Fitting a minibinder to the PH domain of Rho guanine nucleotide exchange factor 9

A β-sheet surface poses two chemical problems at once: its exposed backbone needs hydrogen bond partners, while its side chains mix greasy rings with charges that are costly to take out of water. The site here, on the PH domain of rat Rho guanine nucleotide exchange factor 9, was mostly such strands. Every structure and binding outcome below was computed rather than measured.

The target sequence: ELIYTGEMAWIYQPYGRNQQRVFFLFDHQMVLCKKDLIRRDILYYKGRIDMDKYEVIDIEDGRDDDFNVSMKNAFKLHNKETEEVHLFFAKKLEEKIRWLRAFREERK

The starting binder, 67 residues long: MSARERAARELLDFLRVFEAIVEPKARARAARRGIRMSHSFVAGPDDIDPEMLERFNEHVRKLRRAQ

Folding the sequences together gives this model.
Amino acid sequence: ELIYTGEMAWIYQPYGRNQQRVFFLFDHQMVLCKKDLIRRDILYYKGRIDMDKYEVIDIEDGRDDDFNVSMKNAFKLHNKETEEVHLFFAKKLEEKIRWLRAFREERK
Amino acid sequence: MSARERAARELLDFLRVFEAIVEPKARARAARRGIRMSHSFVAGPDDIDPEMLERFNEHVRKLRRAQ
Repeated sequence: ELIYTGEMAWIYQPYGRNQQRVFFLFDHQMVLCKKDLIRRDILYYKGRIDMDKYEVIDIEDGRDDDFNVSMKNAFKLHNKETEEVHLFFAKKLEEKIRWLRAFREERK
Repeated sequence: MSARERAARELLDFLRVFEAIVEPKARARAARRGIRMSHSFVAGPDDIDPEMLERFNEHVRKLRRAQ
């Protein structure tokens, strides 16, 4: 079942580029998509994250030395075994809270 | 099973097929470089067959309508 969906800025690992993605959170996995440049209703599949392998970490606003960027409305997924990190930025605090609530629902 | 649950399952089933058929280069590249395949994150293709793109988006639209 689809738990939550939305757009966020996304960085994969400390050296990745900041990219806009559309996310769909399901039980056990999250699907990442990119919007078509011209036809914004068209999505390209870009990957999926096995949610059973990651922990969700809330991040205080401020600077994060690992990513060398300013954090605002951010959280990350951290792979417990591989140290892989996905960093997310929501546009508004309210949206970040909705995402964190959705991840708590997925964890049940 | 509800329409919402069915639409989600169908999309996820399609993505398994999509990845198995259209991403052989990605798997071969990872193996060739000695990179251990992670079950945590599987990146999608850089290049997409137009028919597969349309089928993916049909599943997305069905999922969105079922919400």

The binder's first helix lay across target Phe26, Val31 and Tyr45, and its second against target Leu2, Phe24, Cys33 and Leu43. Between the helices, a short strand and its flanking loops paired with the backbone of target Lys46, Arg48 and Asp50. A script chose changes to the binder, each time working from the best design so far, the incumbent.

Swapping in phenylalanine for Leu15 and tyrosine for Ser38 left the binder a far weaker predicted partner. Leu15, in the first helix, had packed against target Val31 and Tyr45, while Ser38, in a loop, only grazed target Glu84. Either new ring may have crowded the interface, but the variant had no reliable modelled pose to show which. The starting design stayed.

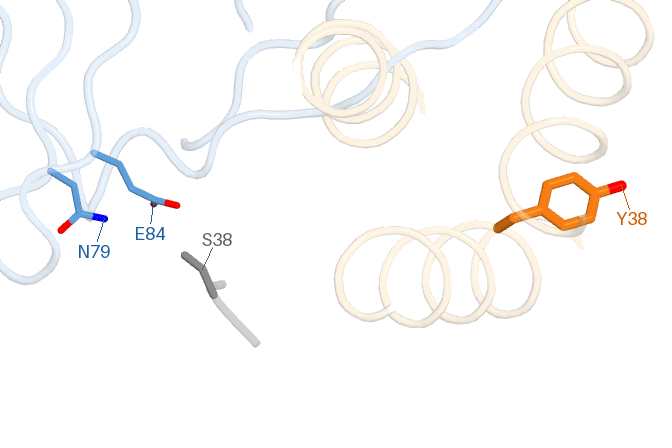
Tyrosine in place of Ser38, laid onto the earlier pose near target Asn79 and Glu84, with the old side chain gray, the new one orange and target residues blue. In every panel, a dashed line is a polar contact in that particular model; the text goes by what most predictions agree on, which may be fewer bonds.

With tyrosine in place of Phe41 and valine in place of Gly44, the next variant was a stronger predicted binder. On the strand, Tyr41 kept the old ring's contacts with target Trp10, Tyr12, Ile49 and His86, though not Leu32. Val44 retained glycine's backbone hydrogen bond to target Lys46 and added packing against that residue and Tyr45. Binder Asp46 also gained a salt bridge to target Lys46. Filling the space beside a glycine plausibly helped, though the credit could not be divided. Both changes were carried forward.

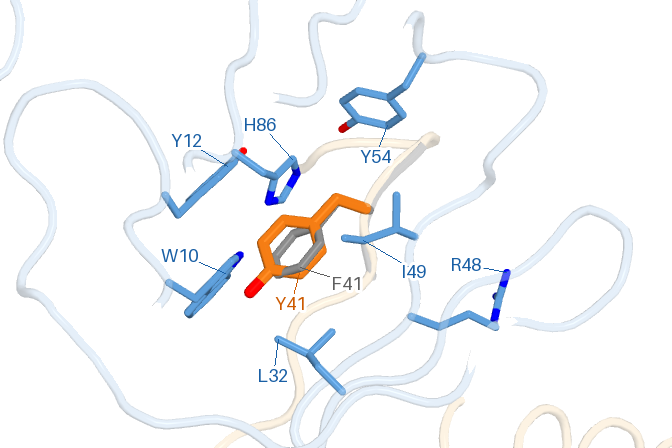
Tyrosine in place of Phe41, among target Trp10, Tyr12, Leu32, Ile49 and His86.

Restoring phenylalanine in place of Tyr41, together with asparagine in place of Asp46, had an unfavorable effect on computed binding. The ring kept its neighbors and added target Arg48, but in the loop, Asn46 made only a hydrogen bond where aspartate had formed a salt bridge with target Lys46. The lost charge pairing was a plausible cost, although the missing hydroxyl could also have mattered.

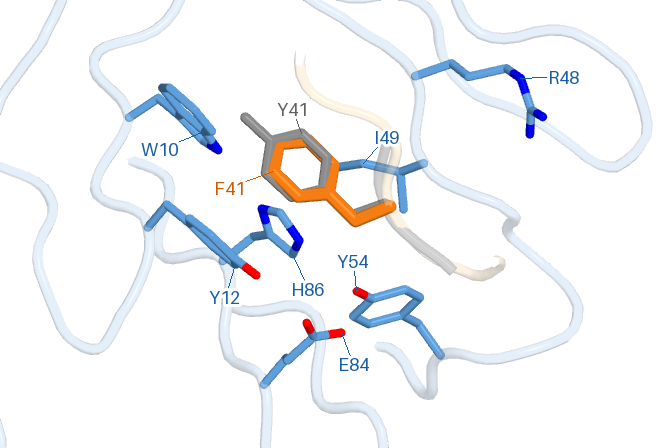
Phenylalanine in place of Tyr41, beside target Trp10, Tyr12, Arg48, Ile49 and His86.

With tyrosine in place of Phe56, the modelled interaction lost a great deal of strength against the incumbent. Phe56, in the second helix, had rested on target Cys33, Leu43 and Tyr45, and the variant found no dependable pose. Since only a hydroxyl was added, this largely nonpolar patch may have lacked either room or a partner for it.

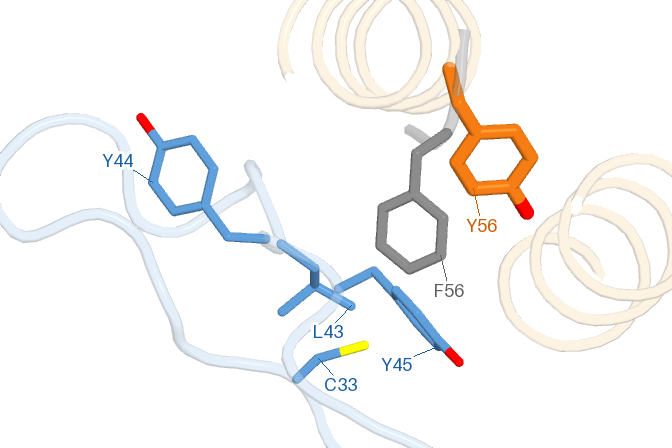
Tyrosine in place of Phe56, with target Cys33, Leu43, Tyr44 and Tyr45.

Relative to the incumbent, alanine in place of Val42 with lysine in place of Arg64 was predicted to bind worse. Val42 had paired its backbone with target Arg48, whereas Ala42 merely brushed target Lys46. Lys64, in the second helix, packed on target Phe24, which arginine had hardly reached. Alanine favors strands less than valine does, so loosened pairing may have outweighed that new contact.

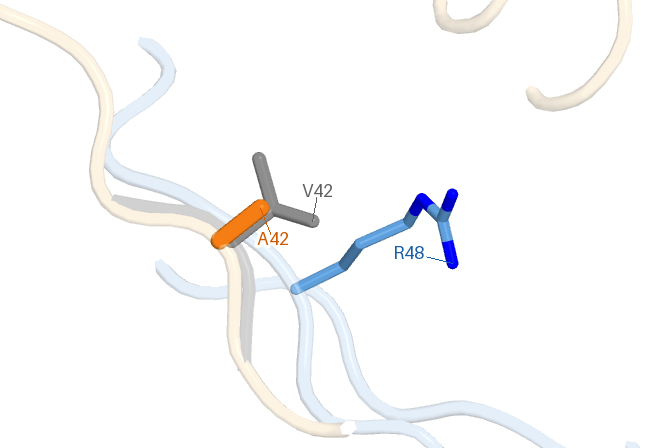
Alanine in place of Val42, next to target Arg48.

Putting valine in place of Asn57 left a much weaker binder in the predictions. From the second helix, Asn57 had packed on target Ile42 and hydrogen-bonded to the backbone of target Leu43. Valine's side chain cannot make that bond and is less comfortable in a helix. Either could explain why the variant had no convincing pose.

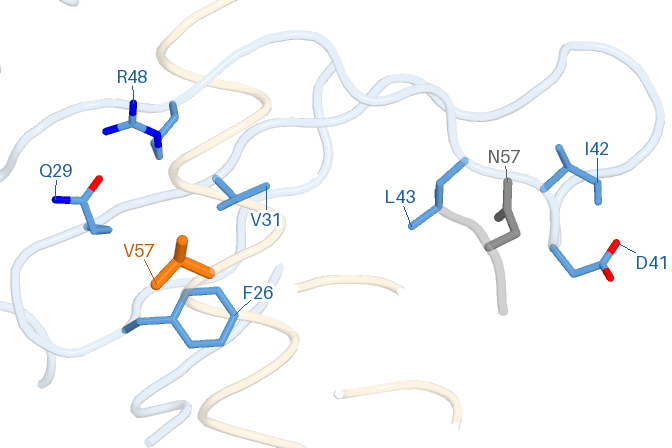
Valine in place of Asn57, laid onto the earlier pose near target Asp41, Ile42 and Leu43.

The variant with glutamine in place of Val44 and aspartate in place of Asn57 was also a far weaker predicted binder. Asp57 preserved asparagine's contacts, including the bond to the backbone of target Leu43. Gln44, however, lost the packing on target Tyr45 and the backbone bond to Lys46, which it now only skimmed. That pointed toward position 44, without excluding a cost from the new charge at 57.

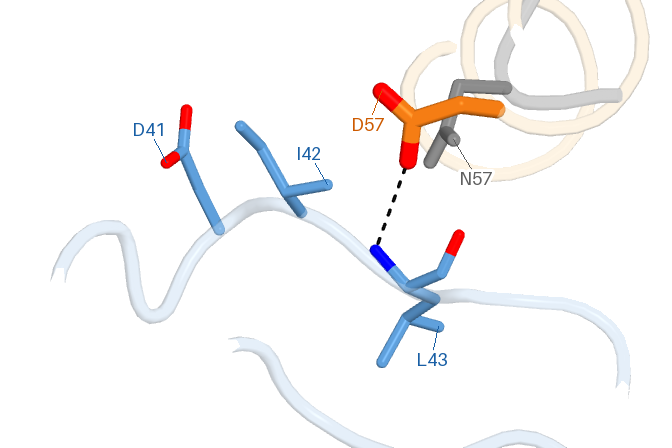
Aspartate in place of Asn57, beside target Asp41, Ile42 and Leu43.

The computed effect of isoleucine in place of Phe56 was strongly unfavorable. No trustworthy pose remained to replace the ring's packing on target Cys33, Leu43 and Tyr45. Greasiness alone was evidently insufficient: isoleucine branches close to the backbone, which may have suited neither the helix nor the patch.

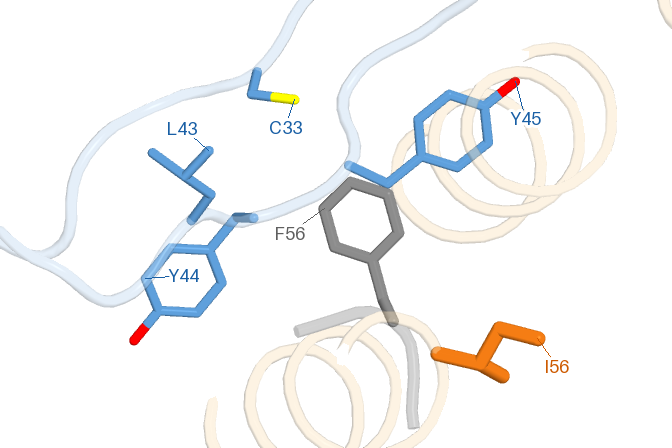
Isoleucine in place of Phe56, laid onto the earlier pose with target Cys33, Leu43, Tyr44 and Tyr45.

With tryptophan in place of both Phe18 and Tyr41, the predicted interaction lost strength. Trp18, in the first helix, still lay on target Tyr45. Trp41 kept tyrosine's neighbors, reached target Leu32 and hydrogen-bonded to target Tyr12. Yet binder Ser40 lost its backbone bond to target Asp50 and its packing on Lys53, suggesting that the added bulk came at the expense of strand pairing.

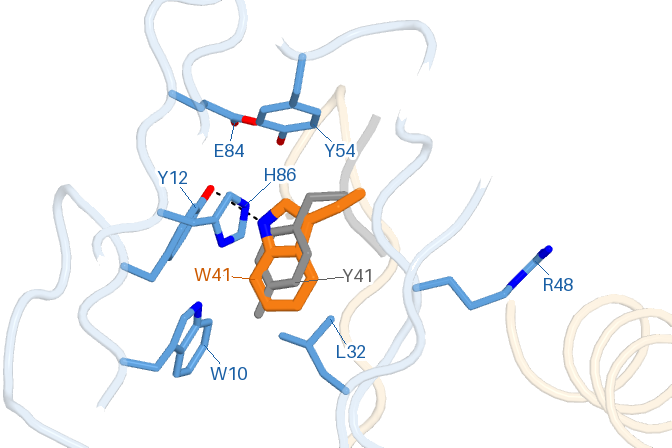
Tryptophan in place of Tyr41, among target Trp10, Tyr12, Leu32 and His86.

Compared with the incumbent, aspartate in place of Leu12 with valine in place of Gln67 was expected to bind worse. Asp12, in the first helix, traded packing on target Phe26 for a hydrogen bond to Gln29 and a salt bridge with Arg48. At the chain's end, Val67 gave up glutamine's contact with target Leu2. Binder Val42 also lost its backbone bond to target Arg48. The new polar contacts apparently did not repay these losses.

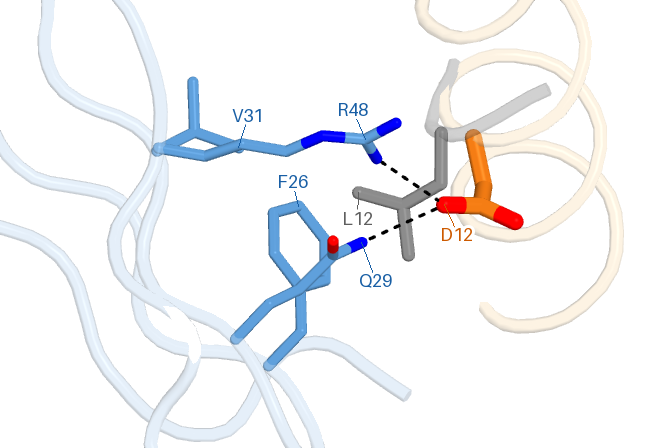
Aspartate in place of Leu12, with target Phe26, Gln29, Val31 and Arg48.

Swapping in isoleucine for Tyr41 and glutamine for Val44 made the binder far weaker in the model. Ile41 lost the whole cluster of target Trp10, Tyr12, Ile49 and His86, and both new residues made only glancing contact with target Lys46. Binder Ala43 now paired with that lysine's backbone, while binder Ser40 let go of target Asp50. The strand seemed to have slipped, though either change could have moved it.

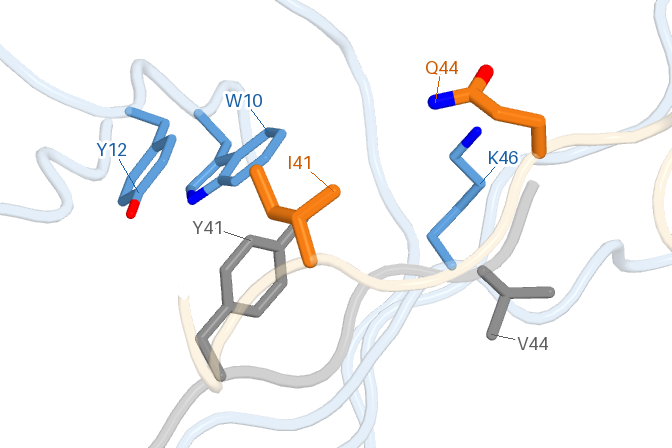
Isoleucine in place of Tyr41 and glutamine in place of Val44, with the old binder laid onto the new pose near target Trp10, Tyr12 and Lys46.

Tyrosine in place of Leu15, combined with lysine in place of Arg36, gave a weaker predicted binder. Tyr15 kept leucine's contacts, added target Gln29 and Arg48, and hydrogen-bonded to target Tyr45. In the loop, Lys36 lost arginine's faint touch on target Thr82 and Glu84. Meanwhile binder Ala8 came away from target Glu1 and Phe26, so the larger ring may have displaced the first helix.

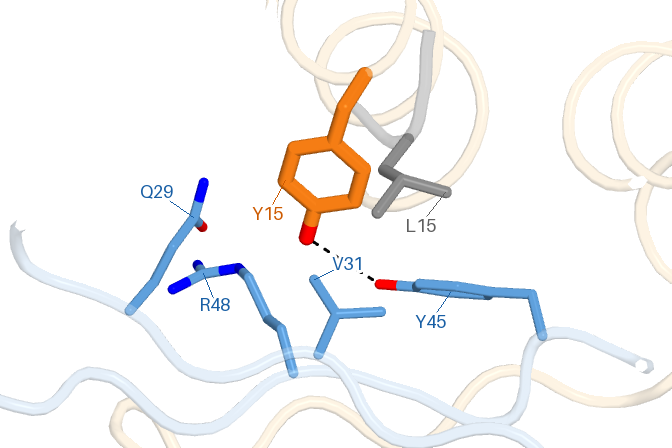
Tyrosine in place of Leu15, with target Gln29, Val31, Tyr45 and Arg48.

Asparagine in place of Arg36, with leucine in place of Phe56, had essentially no effect on computed binding. Asn36 made no lasting contact. Leu56 left target Cys33 and Leu43 but packed on Tyr44 and Tyr45. Binder Ser40 lost its backbone bond to target Asp50, while binder His39 gained contacts with target Tyr12 and Glu84, perhaps in compensation. Leucine, lacking tyrosine's hydroxyl and isoleucine's early branch, seemed tolerable in this combination, but the incumbent stayed.

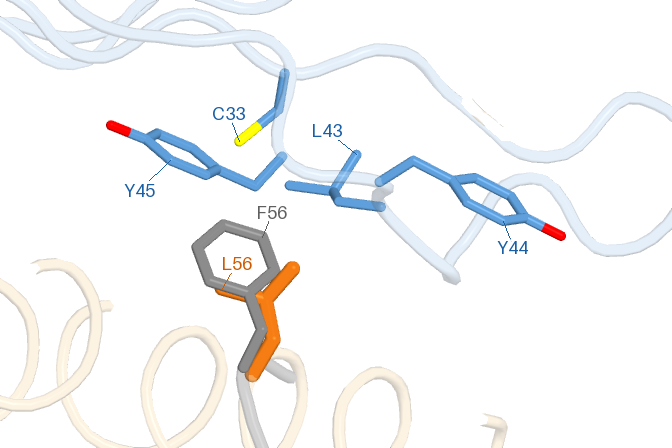
Leucine in place of Phe56, with target Cys33, Leu43, Tyr44 and Tyr45.

With leucine in place of Ala43, the modelled interaction lost strength. This strand position went from grazing target Lys46 and Gly47 to packing on Lys46, but binder Ser40 lost its backbone bond to target Asp50 and its packing on Lys53 and Tyr54. The bigger side chain may have levered the far end of the paired segment away.

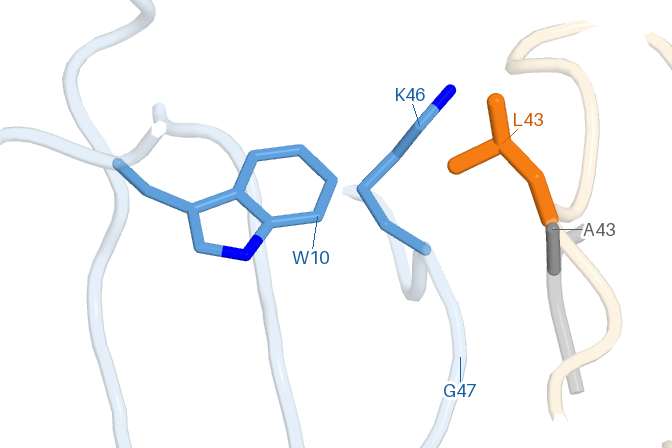
Leucine in place of Ala43, near target Trp10, Lys46 and Gly47.

Relative to the incumbent, aspartate in place of His39 with tryptophan in place of Leu63 was predicted to bind better. Neither residue at loop position 39 held a steady contact. Trp63, in the second helix, kept target Leu2 and Phe24 and exchanged Phe26 for Thr5. The first helix resettled too: binder Ala8 moved to target Leu2, Leu15 reached target Phe26, and Glu5 no longer sat near the like-charged target Glu1. The broad indole was the likelier contributor, though it was never tested alone. Both changes were kept.

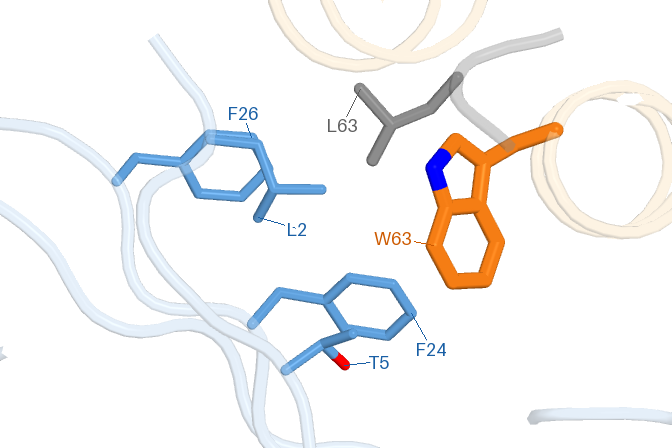
Tryptophan in place of Leu63, with target Leu2, Thr5, Phe24 and Phe26.

Substituting leucine for Phe18 and aspartate for Glu23 left a far weaker predicted binder. In the incumbent's first helix, Phe18 packed on target Tyr45 and Glu23 formed a salt bridge with target Arg48. Both replacements were smaller and may have fallen short of their partners, but without a credible pose their effects could not be separated.

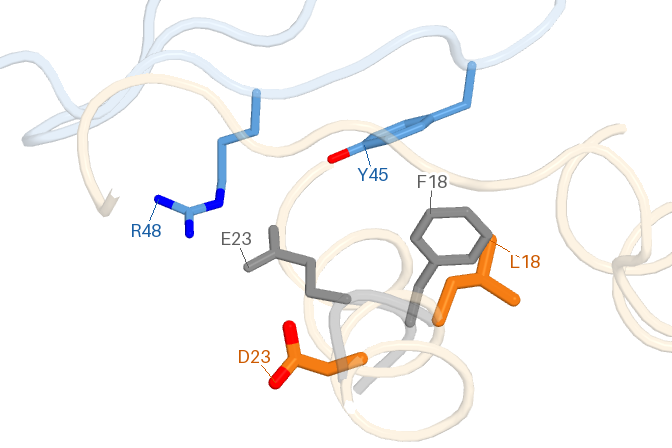
Leucine in place of Phe18 and aspartate in place of Glu23, laid onto the earlier pose near target Tyr45 and Arg48.

The variant with glutamine in place of Glu19 was a stronger predicted binder. Gln19, in the first helix, kept the hydrogen bonds to target Gln29 and Tyr45 but gave up the packing and salt bridge with Arg48. Binder Asp46 and Leu53 gained packing on target Tyr44. With binder Glu23 already pairing with that arginine, a neutral amide may have supplied the hydrogen bonds at a lower cost of shedding water. The change was kept.

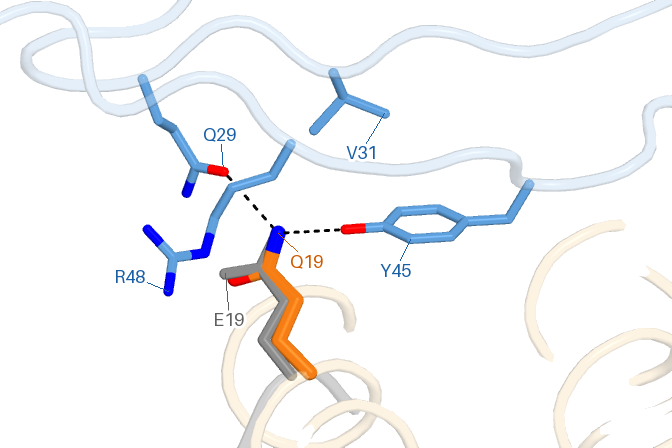
Glutamine in place of Glu19, with target Gln29, Val31, Tyr45 and Arg48.

That variant was the best overall, with a confidently modelled interface and far better predicted binding than the start. It carried Gln19, Asp39, Tyr41, Val44 and Trp63.

The final sequence: MSARERAARELLDFLRVFQAIVEPKARARAARRGIRMSDSYVAVPDDIDPEMLERFNEHVRKWRRAQ

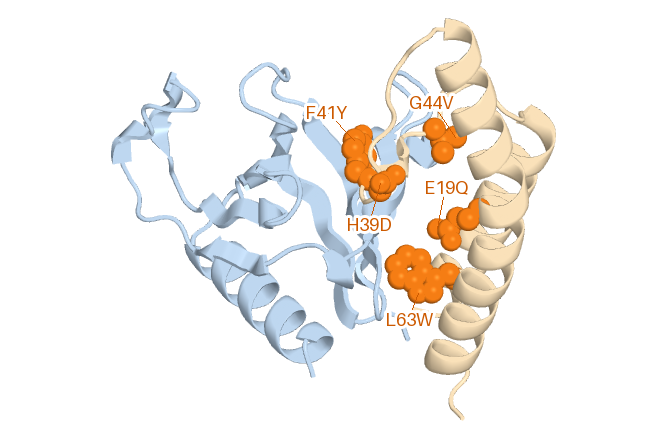
The final complex, with the target pale blue, the binder pale orange and side chains that differ from the start as orange spheres.

The predictions favored a binder whose Ser40, Val42 and Val44 paired with the backbone of target Asp50, Arg48 and Lys46. That segment did best with a small residue at 43, compact valines on either side, and tyrosine at 41 among target Trp10, Tyr12 and His86. On the helices, they favored leucines at 12 and 15 over target Phe26, phenylalanines at 18 and 56 against target Tyr45, and tryptophan at 63 over target Leu2, Thr5 and Phe24. The preferred polar partners were binder Glu23 for target Arg48, Asp46 for target Lys34 and Lys46, Asn57 for the backbone of target Leu43, and a neutral Gln19 for target Gln29 and Tyr45.

The clearest things to avoid, each predicted from a lone change, were tyrosine or isoleucine at 56, valine at 57 and leucine at 43. Paired changes also cast doubt on rings at 15, a charge at 12, isoleucine or tryptophan at 41, and glutamine at 44. In these models, a side chain's new contacts often failed to pay when backbone pairing or helix packing was lost elsewhere.